User: The target is a DUF5060 domain-containing protein from Eubacteriales: MIQNKMFELVFQGEKPDGSETLADIKAVFTNGNSSQSVKGFYDGNGTYKVRFLPREAGVYSWKVTGAVEAEGQEKSMSSIPGT

The starting nanobody, numbered sequentially, is: QVKLQQSGGGLVQPGGSLRLSCAASESIVSDSIVGWYRQAPGNQRELVATIDTDGTTNYADSVKGRFTISRDNAKNTVYLQMNNLEPGDTAVYYCNLQYRPSENRLLIYWGQGTQVTVSS

Co-folded model of the target and the binder:
Amino acid sequence: MIQNKMFELVFQGEKPDGSETLADIKAVFTNGNSSQSVKGFYDGNGTYKVRFLPREAGVYSWKVTGAVEAEGQEKSMSSIPGT
Amino acid sequence: QVKLQQSGGGLVQPGGSLRLSCAASESIVSDSIVGWYRQAPGNQRELVATIDTDGTTNYADSVKGRFTISRDNAKNTVYLQMNNLEPGDTAVYYCNLQYRPSENRLLIYWGQGTQVTVSS
């Protein structure tokens, strides 16, 4: 994950049976004192995606719920502006 | 498309052993963080064990000393050896691979699930 660059989570494969809906996937990214919620989407062929733009460097904890359930951490590396 | 094929579950008596397998359709196991999760009816899915790309393992407290995660990179396969099984281990077990093709993309694969039932 790189600060100010789009990060993408891609989910593929089988999961516990659910009445899957294309709009029913949500992710929460947490960095220290703030949390940001984003909606994921279905991209065909059993593939779900979440796109997140980190504005800060540091460690983000993320949790995805709905049609796909997962959690993890991503370190957002500082972006050095072209100066 | 990468697929994870699970096998090795079933019915076992308390104190018994099972080995779960999770085979990947592409050569990505050595470069992935691998996890085993389980879900009993009426419960949330819980992490059981992980093995990192460098071989570092981590286990849930409820399974430490009884379960061992391992991998065979030549076979693109991950294992969960479960010893001294208890009725509380009854669940559907899922393997999970997290593969990073670039700094800005994380690919997460799930297996189909394998039922493990521990009953007398």

Reply: All structures and outcomes here are a structural model's predictions, plausible but unverified.

User: The binder's CDR3 residue Leu107 rests on target Val10. Is predicted binding lower or higher after L107Y?

Reply: Neither, so the starting design remains the incumbent. Tyr107 also rests on Val10, apparently gaining little from its ring, while binder Trp110 loses a backbone hydrogen bond to target Gln12.

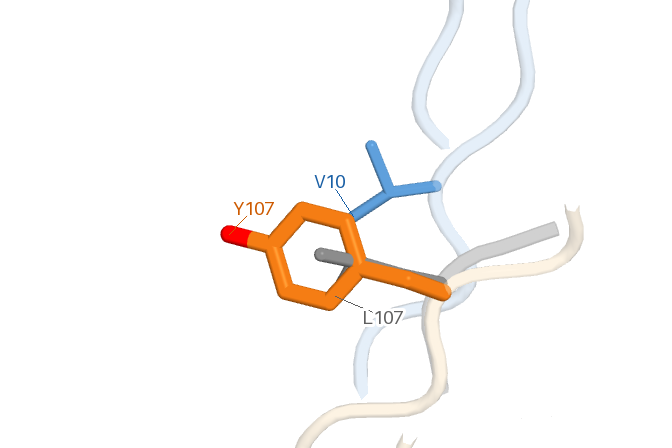
L107Y beside target Val10, with the old side chain gray, the new one orange and target residues blue. The close-ups each come from a single predicted structure, whose polar contacts are dashed; the description keeps to bonds found in a majority of the models.

User: In CDR3, Arg100 forms a salt bridge with target Glu74, while Glu103 touches target Ile2 and bonds backbone to backbone with Met1. What does R100Y+E103R do?

Reply: Nothing notable; predicted binding holds steady and the incumbent stays. Tyr100 contacts and hydrogen-bonds to Glu74, perhaps replacing the salt bridge, and Arg103 keeps both contacts.

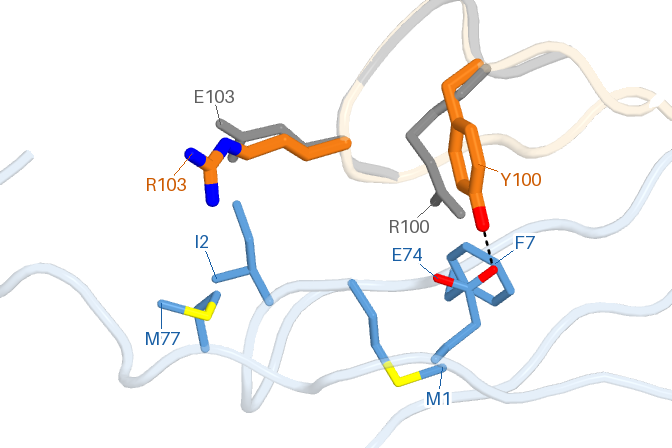
R100Y+E103R near target Met1, Ile2 and Glu74.

User: Arg105 pairs with target Glu8 and, like Leu107, touches Val10. Ile108 lies against target Phe11 and Trp62, with backbone bonds to Val10 and Gln12. What's the verdict on R105M+L107V+I108S?

Reply: Unfavourable, with weaker predicted binding, so it is dropped. The Glu8 salt bridge and both backbone bonds to Gln12 disappear. Ser108 loses Trp62, which binder Leu106 now touches. Serine may be too small and polar for that aromatic patch, though no change is isolated.

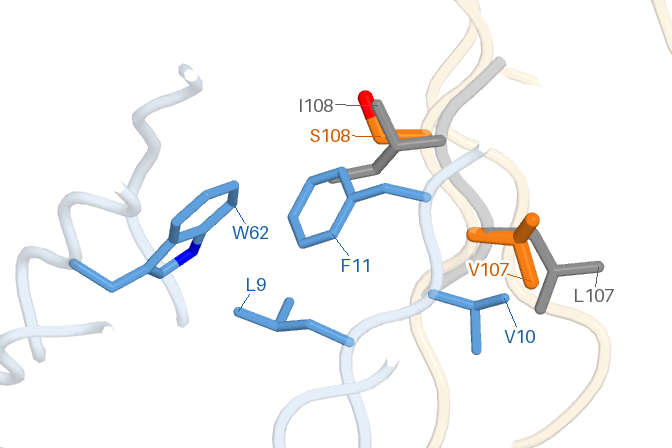
L107V and I108S near target Val10, Phe11 and Trp62.

User: Leu107 touches target Val10, and Tyr109 touches target Gln12. Does L107W+Y109F bind less or more avidly than the incumbent?

Reply: About equally avidly in the model, so it isn't kept. Both rings retain those contacts, and losing the backbone bonds to Gln12 seems to cost little.

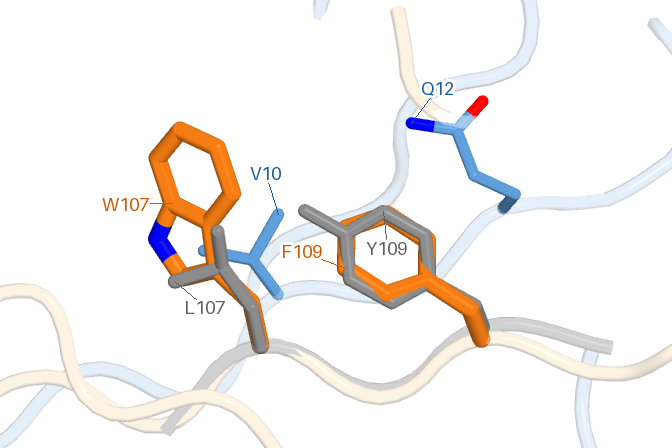
L107W+Y109F beside target Val10 and Gln12.

User: CDR3's Gln98 has no lasting target contact, while Ile108 meets target Phe11 and Trp62. Is predicted binding lower or higher after Q98N+I108Y?

Reply: Essentially the same, and the incumbent stands. Asn98 also lacks a lasting contact, and Tyr108 keeps isoleucine's packing and backbone bonds. Its ring probably supplies comparable nonpolar surface.

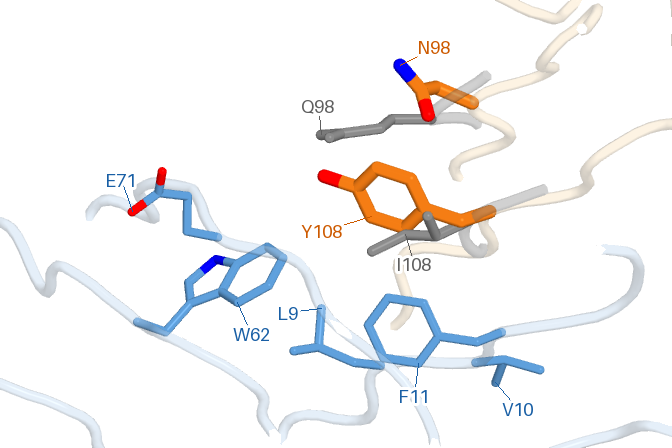
Q98N+I108Y near target Phe11, Trp62 and Glu71.

User: Leu106 lies against target Phe7 and Leu9, with backbone bonds to Glu8 and Val10, and Ile108 covers Phe11 and Trp62. What does L106S+I108S do?

Reply: It greatly weakens predicted binding and is discarded. No reliable bound arrangement emerges. CDR3 pairs with a target strand, and that pairing probably needs substantial side chains on the hydrophobic surface alongside it.

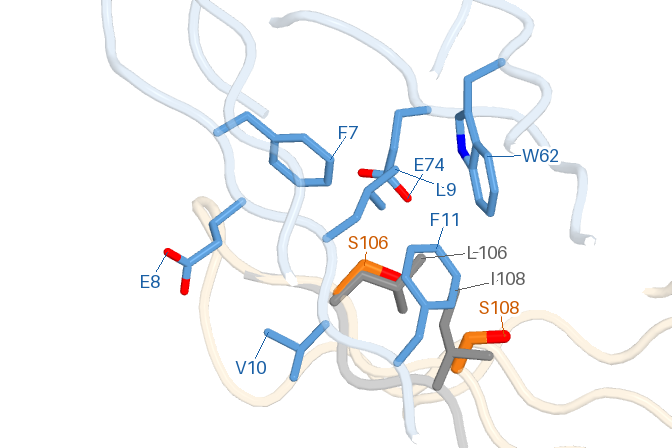
L106S+I108S near target Phe7, Leu9, Phe11 and Trp62.

User: Arg105 pairs with target Glu8, Leu106 meets Phe7 and Leu9, and Leu107 meets Val10. What's the verdict on R105I+L106K+L107E?

Reply: Favourable: predicted binding improves, making this the incumbent. Lys106 keeps leucine's contacts and adds a salt bridge to target Glu74. Glu107 still touches Val10, Ile105 only grazes the target, and the backbone bonds to Gln12 go. Lysine's long hydrocarbon stem and charged tip plausibly outweigh the losses, though three changes share the result.

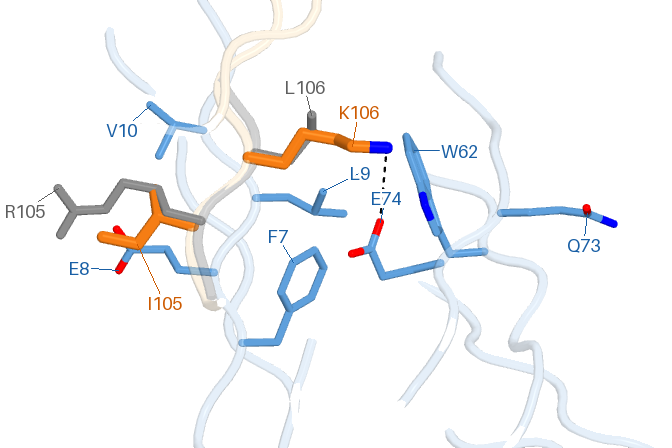
R105I and L106K near target Phe7, Glu8, Leu9 and Glu74.

User: CDR3's Asn104 has a backbone bond to target Glu8. Does N104F bind less or more avidly?

Reply: About equally avidly, by prediction, so the incumbent keeps Asn104. Phe104 retains the bond and reaches target Ile2 and Lys5, without evident benefit.

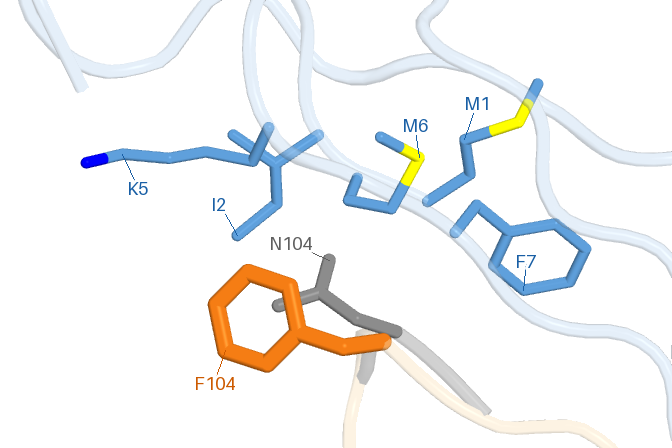
N104F near target Ile2 and Lys5.

User: Ile28 in CDR1 has no lasting contact, Ile105 grazes target Phe7, Glu8 and Val10, and Glu107 touches Val10. Is predicted binding lower or higher after I28V+I105T+E107T?

Reply: Lower, so the incumbent stays. Val28 and Thr105 behave much as before, and Thr107 adds target Gln12. Binder Gln98 gains target Trp62 and Glu71, and Ile108 gains Leu9. These contacts don't explain the decline.

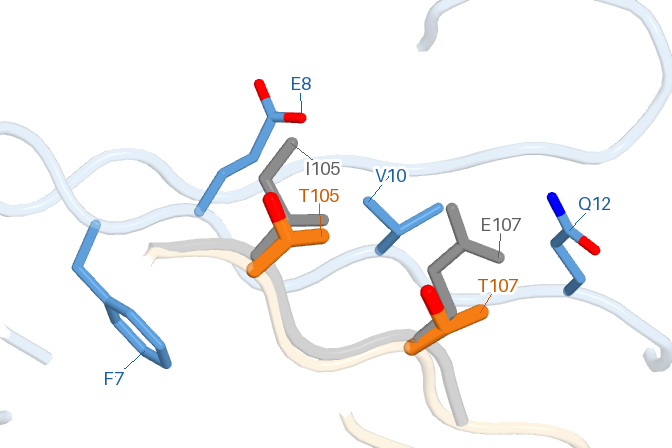
I105T and E107T near target Glu8, Val10 and Gln12.

User: Lys106 bridges to target Glu74 while covering Phe7 and Leu9, and Glu107 touches Val10. What does K106L+E107L do?

Reply: It weakens predicted binding and is dropped. The leucines keep the hydrophobic contacts and the backbone bonds to target Gln12 return, but the salt bridge goes. That suggests Lys106's charge matters more than those bonds.

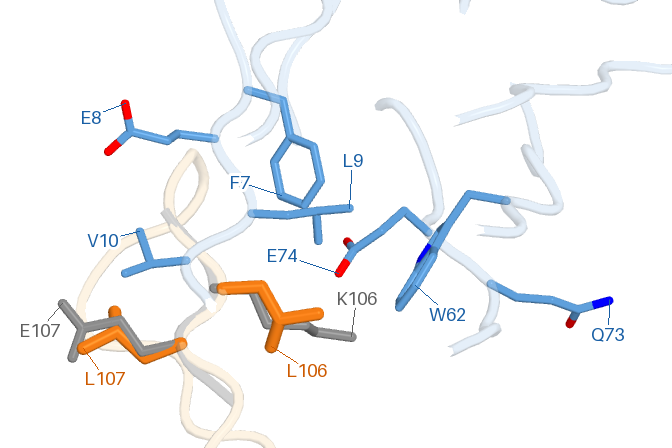
K106L+E107L near target Leu9, Val10 and Glu74.

User: Glu103 contacts target Met1 and Ile2, Asn104 bonds to Glu8's backbone, and Ile105 grazes that strand. What's the verdict on E103M+N104D+I105P?

Reply: Very unfavourable, with much weaker predicted binding, so it is discarded. The model cannot place this candidate reliably. Proline may distort the pairing backbone, or Asp104 may repel Glu8; the effects can't be separated.

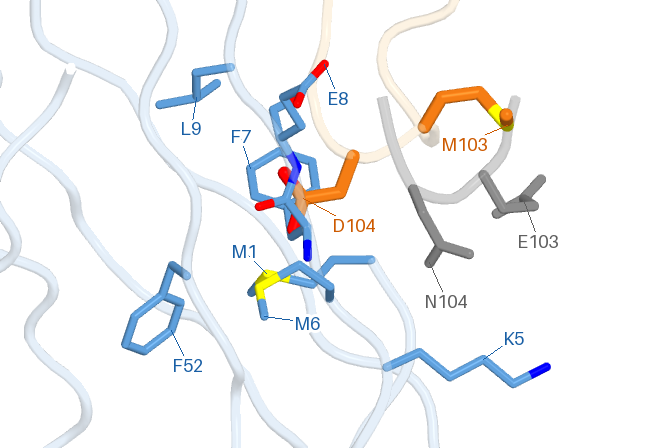
An overlay of E103M and N104D near target Met1, Lys5 and Glu8.

User: Ile105 only brushes target Phe7, Glu8 and Val10. Does I105V bind less or more avidly?

Reply: Equally avidly in the model, leaving the incumbent in place. Val105 brushes the same residues and is likewise beta-branched, a shape that suits strands.

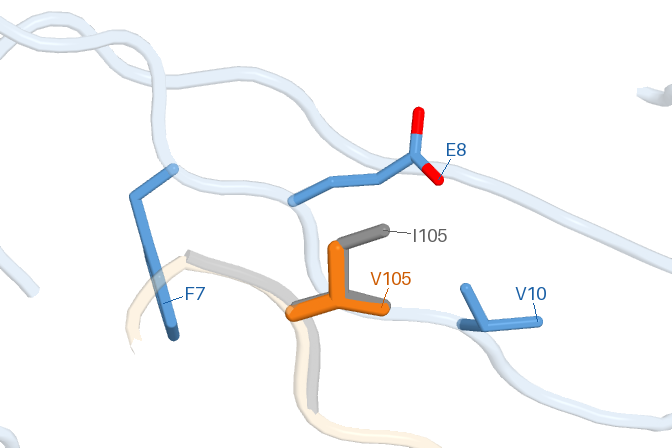
I105V near target Phe7, Glu8 and Val10.

User: Ile105 skims the target strand, Glu107 touches Val10, and Ile108 meets Phe11 and Trp62. Is predicted binding lower or higher after I105N+E107M+I108W?

Reply: Much lower, and the incumbent stays. No dependable complex emerges. Tryptophan may be too bulky even where tyrosine fitted, or asparagine may destabilize the binder's strand.

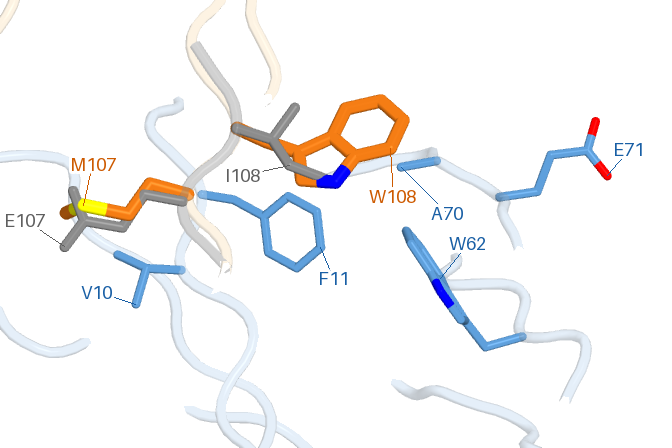
E107M and I108W near target Val10, Phe11 and Trp62.

User: Glu107 sits against target Val10. What does E107M do alone?

Reply: It strengthens predicted binding, giving a new incumbent. Met107 keeps Val10, and its flexible, uncharged chain probably suits that neighbour better. Binder Gln98 gains target Trp62 and a hydrogen bond to Glu71's backbone, Trp110 bonds to Glu69's backbone, and Tyr109 loses Gln12. The previous candidate's decline therefore probably involved its other changes.

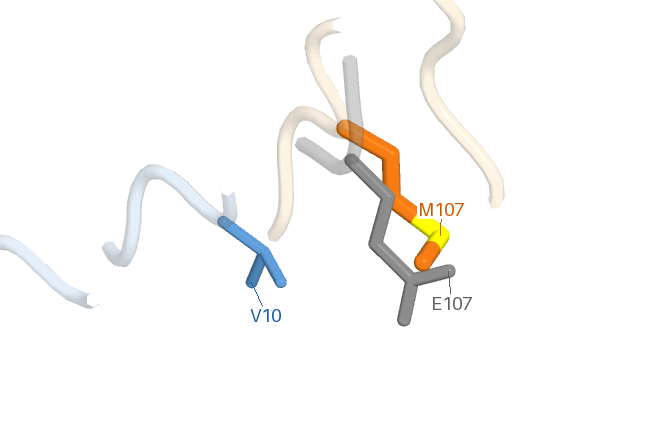
E107M beside target Val10.

User: Asn104 bonds to target Glu8's backbone, and Ile105 skims that strand. What's the verdict on N104R+I105V?

Reply: Very unfavourable: predicted binding falls sharply, so it is dropped. The binder docks differently, with Arg104 pairing with target Glu74 and bonding to Gln73's backbone, and Val105 touching Trp62. Since I105V alone was neutral earlier, arginine is the likelier cause.

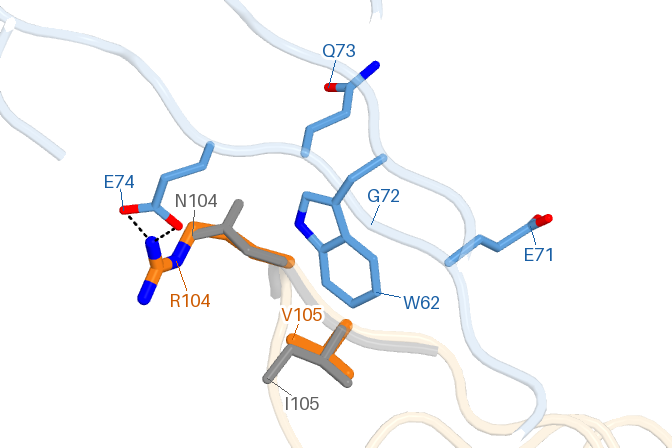
An overlay of N104R+I105V near target Trp62, Gln73 and Glu74.

User: Glu103 hydrogen-bonds to target Met1 and touches Ile2, while Asn104 bonds to Glu8's backbone. Does E103D+N104F bind less or more avidly?

Reply: More avidly, by prediction, and it becomes the incumbent. Asp103 keeps Ile2 but releases Met1, while Phe104 retains its backbone bond and meets target Ile2 and Lys5. N104F alone was neutral earlier, so the ring may help only alongside Asp103 or Met107, or aspartate may supply the gain.

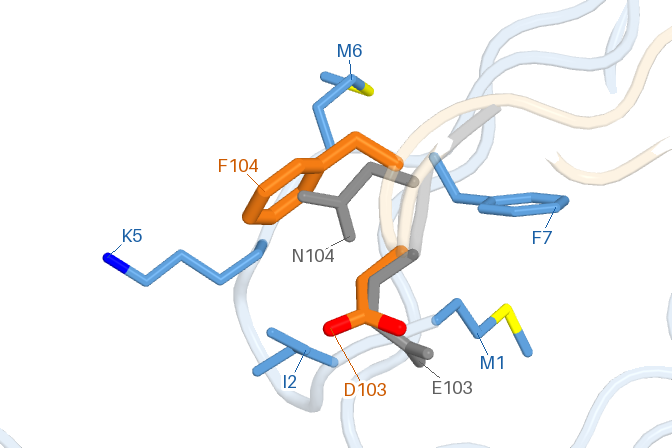
E103D+N104F near target Met1, Ile2 and Lys5.

User: Gln98 contacts target Trp62 and Glu71, Phe104 meets Ile2 and Lys5, and Ile105 grazes the strand. Is predicted binding lower or higher after Q98D+F104L+I105L?

Reply: Much lower, so the incumbent stays. Leu104 keeps phenylalanine's contacts, Leu105 touches target Glu8, and Asp103 bonds to Met1 again. However, Asp98 loses both partners, Lys106 loses its bond to target Gln73 and its packing against Glu74, and Ile108 leaves Leu9. A shorter, negative side chain near this acidic region may be responsible, but it isn't isolated.

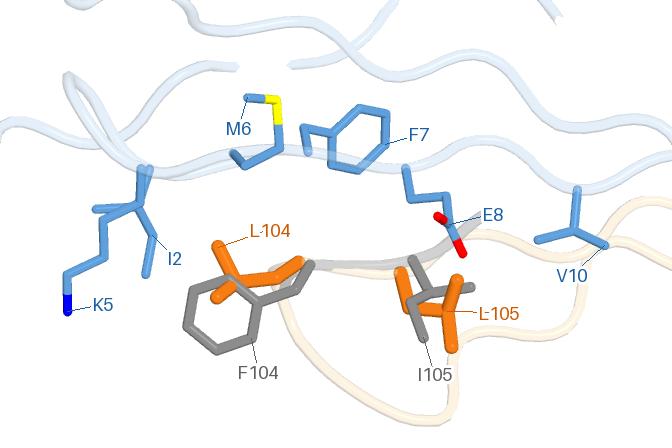
F104L and I105L near target Ile2, Lys5 and Glu8.

User: Which design is best overall, and what does this target want?

Reply: The best carries E103D+N104F+R105I+L106K+L107M and is predicted to bind far better than the start: QVKLQQSGGGLVQPGGSLRLSCAASESIVSDSIVGWYRQAPGNQRELVATIDTDGTTNYADSVKGRFTISRDNAKNTVYLQMNNLEPGDTAVYYCNLQYRPSDFIKMIYWGQGTQVTVSS

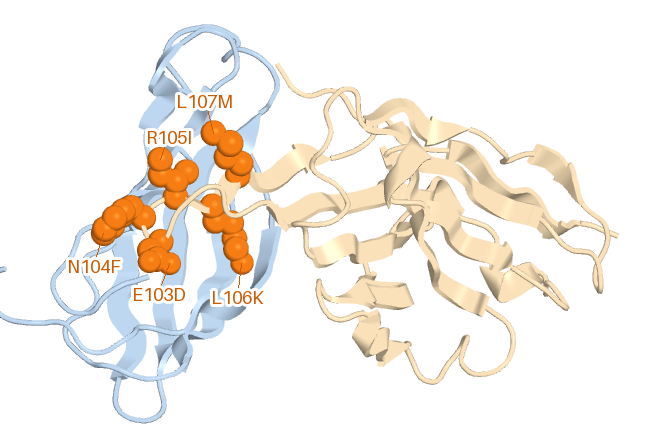
The final complex, with the target pale blue, the binder pale orange and changed side chains as orange spheres.

The predictions favor a CDR3 whose backbone at 104, 106 and 108 pairs with target Glu8 and Val10. Binder position 106 suits lysine, which covers target Phe7 and Leu9 and reaches Glu74, also Arg100's partner. Position 108 suits isoleucine against target Leu9, Phe11 and Trp62, with tyrosine tolerated.

Methionine beats glutamate at 107, beside target Val10, and isoleucine or valine suits 105. Asp103 and Phe104 work as a pair by target Ile2 and Lys5, while Gln98 supports the interface at target Trp62 and Glu71.

The predictions discourage serine at 106 or 108, tryptophan at 108, proline or asparagine at 105, charged residues at 104 and aspartate at 98, although each appeared only alongside other changes.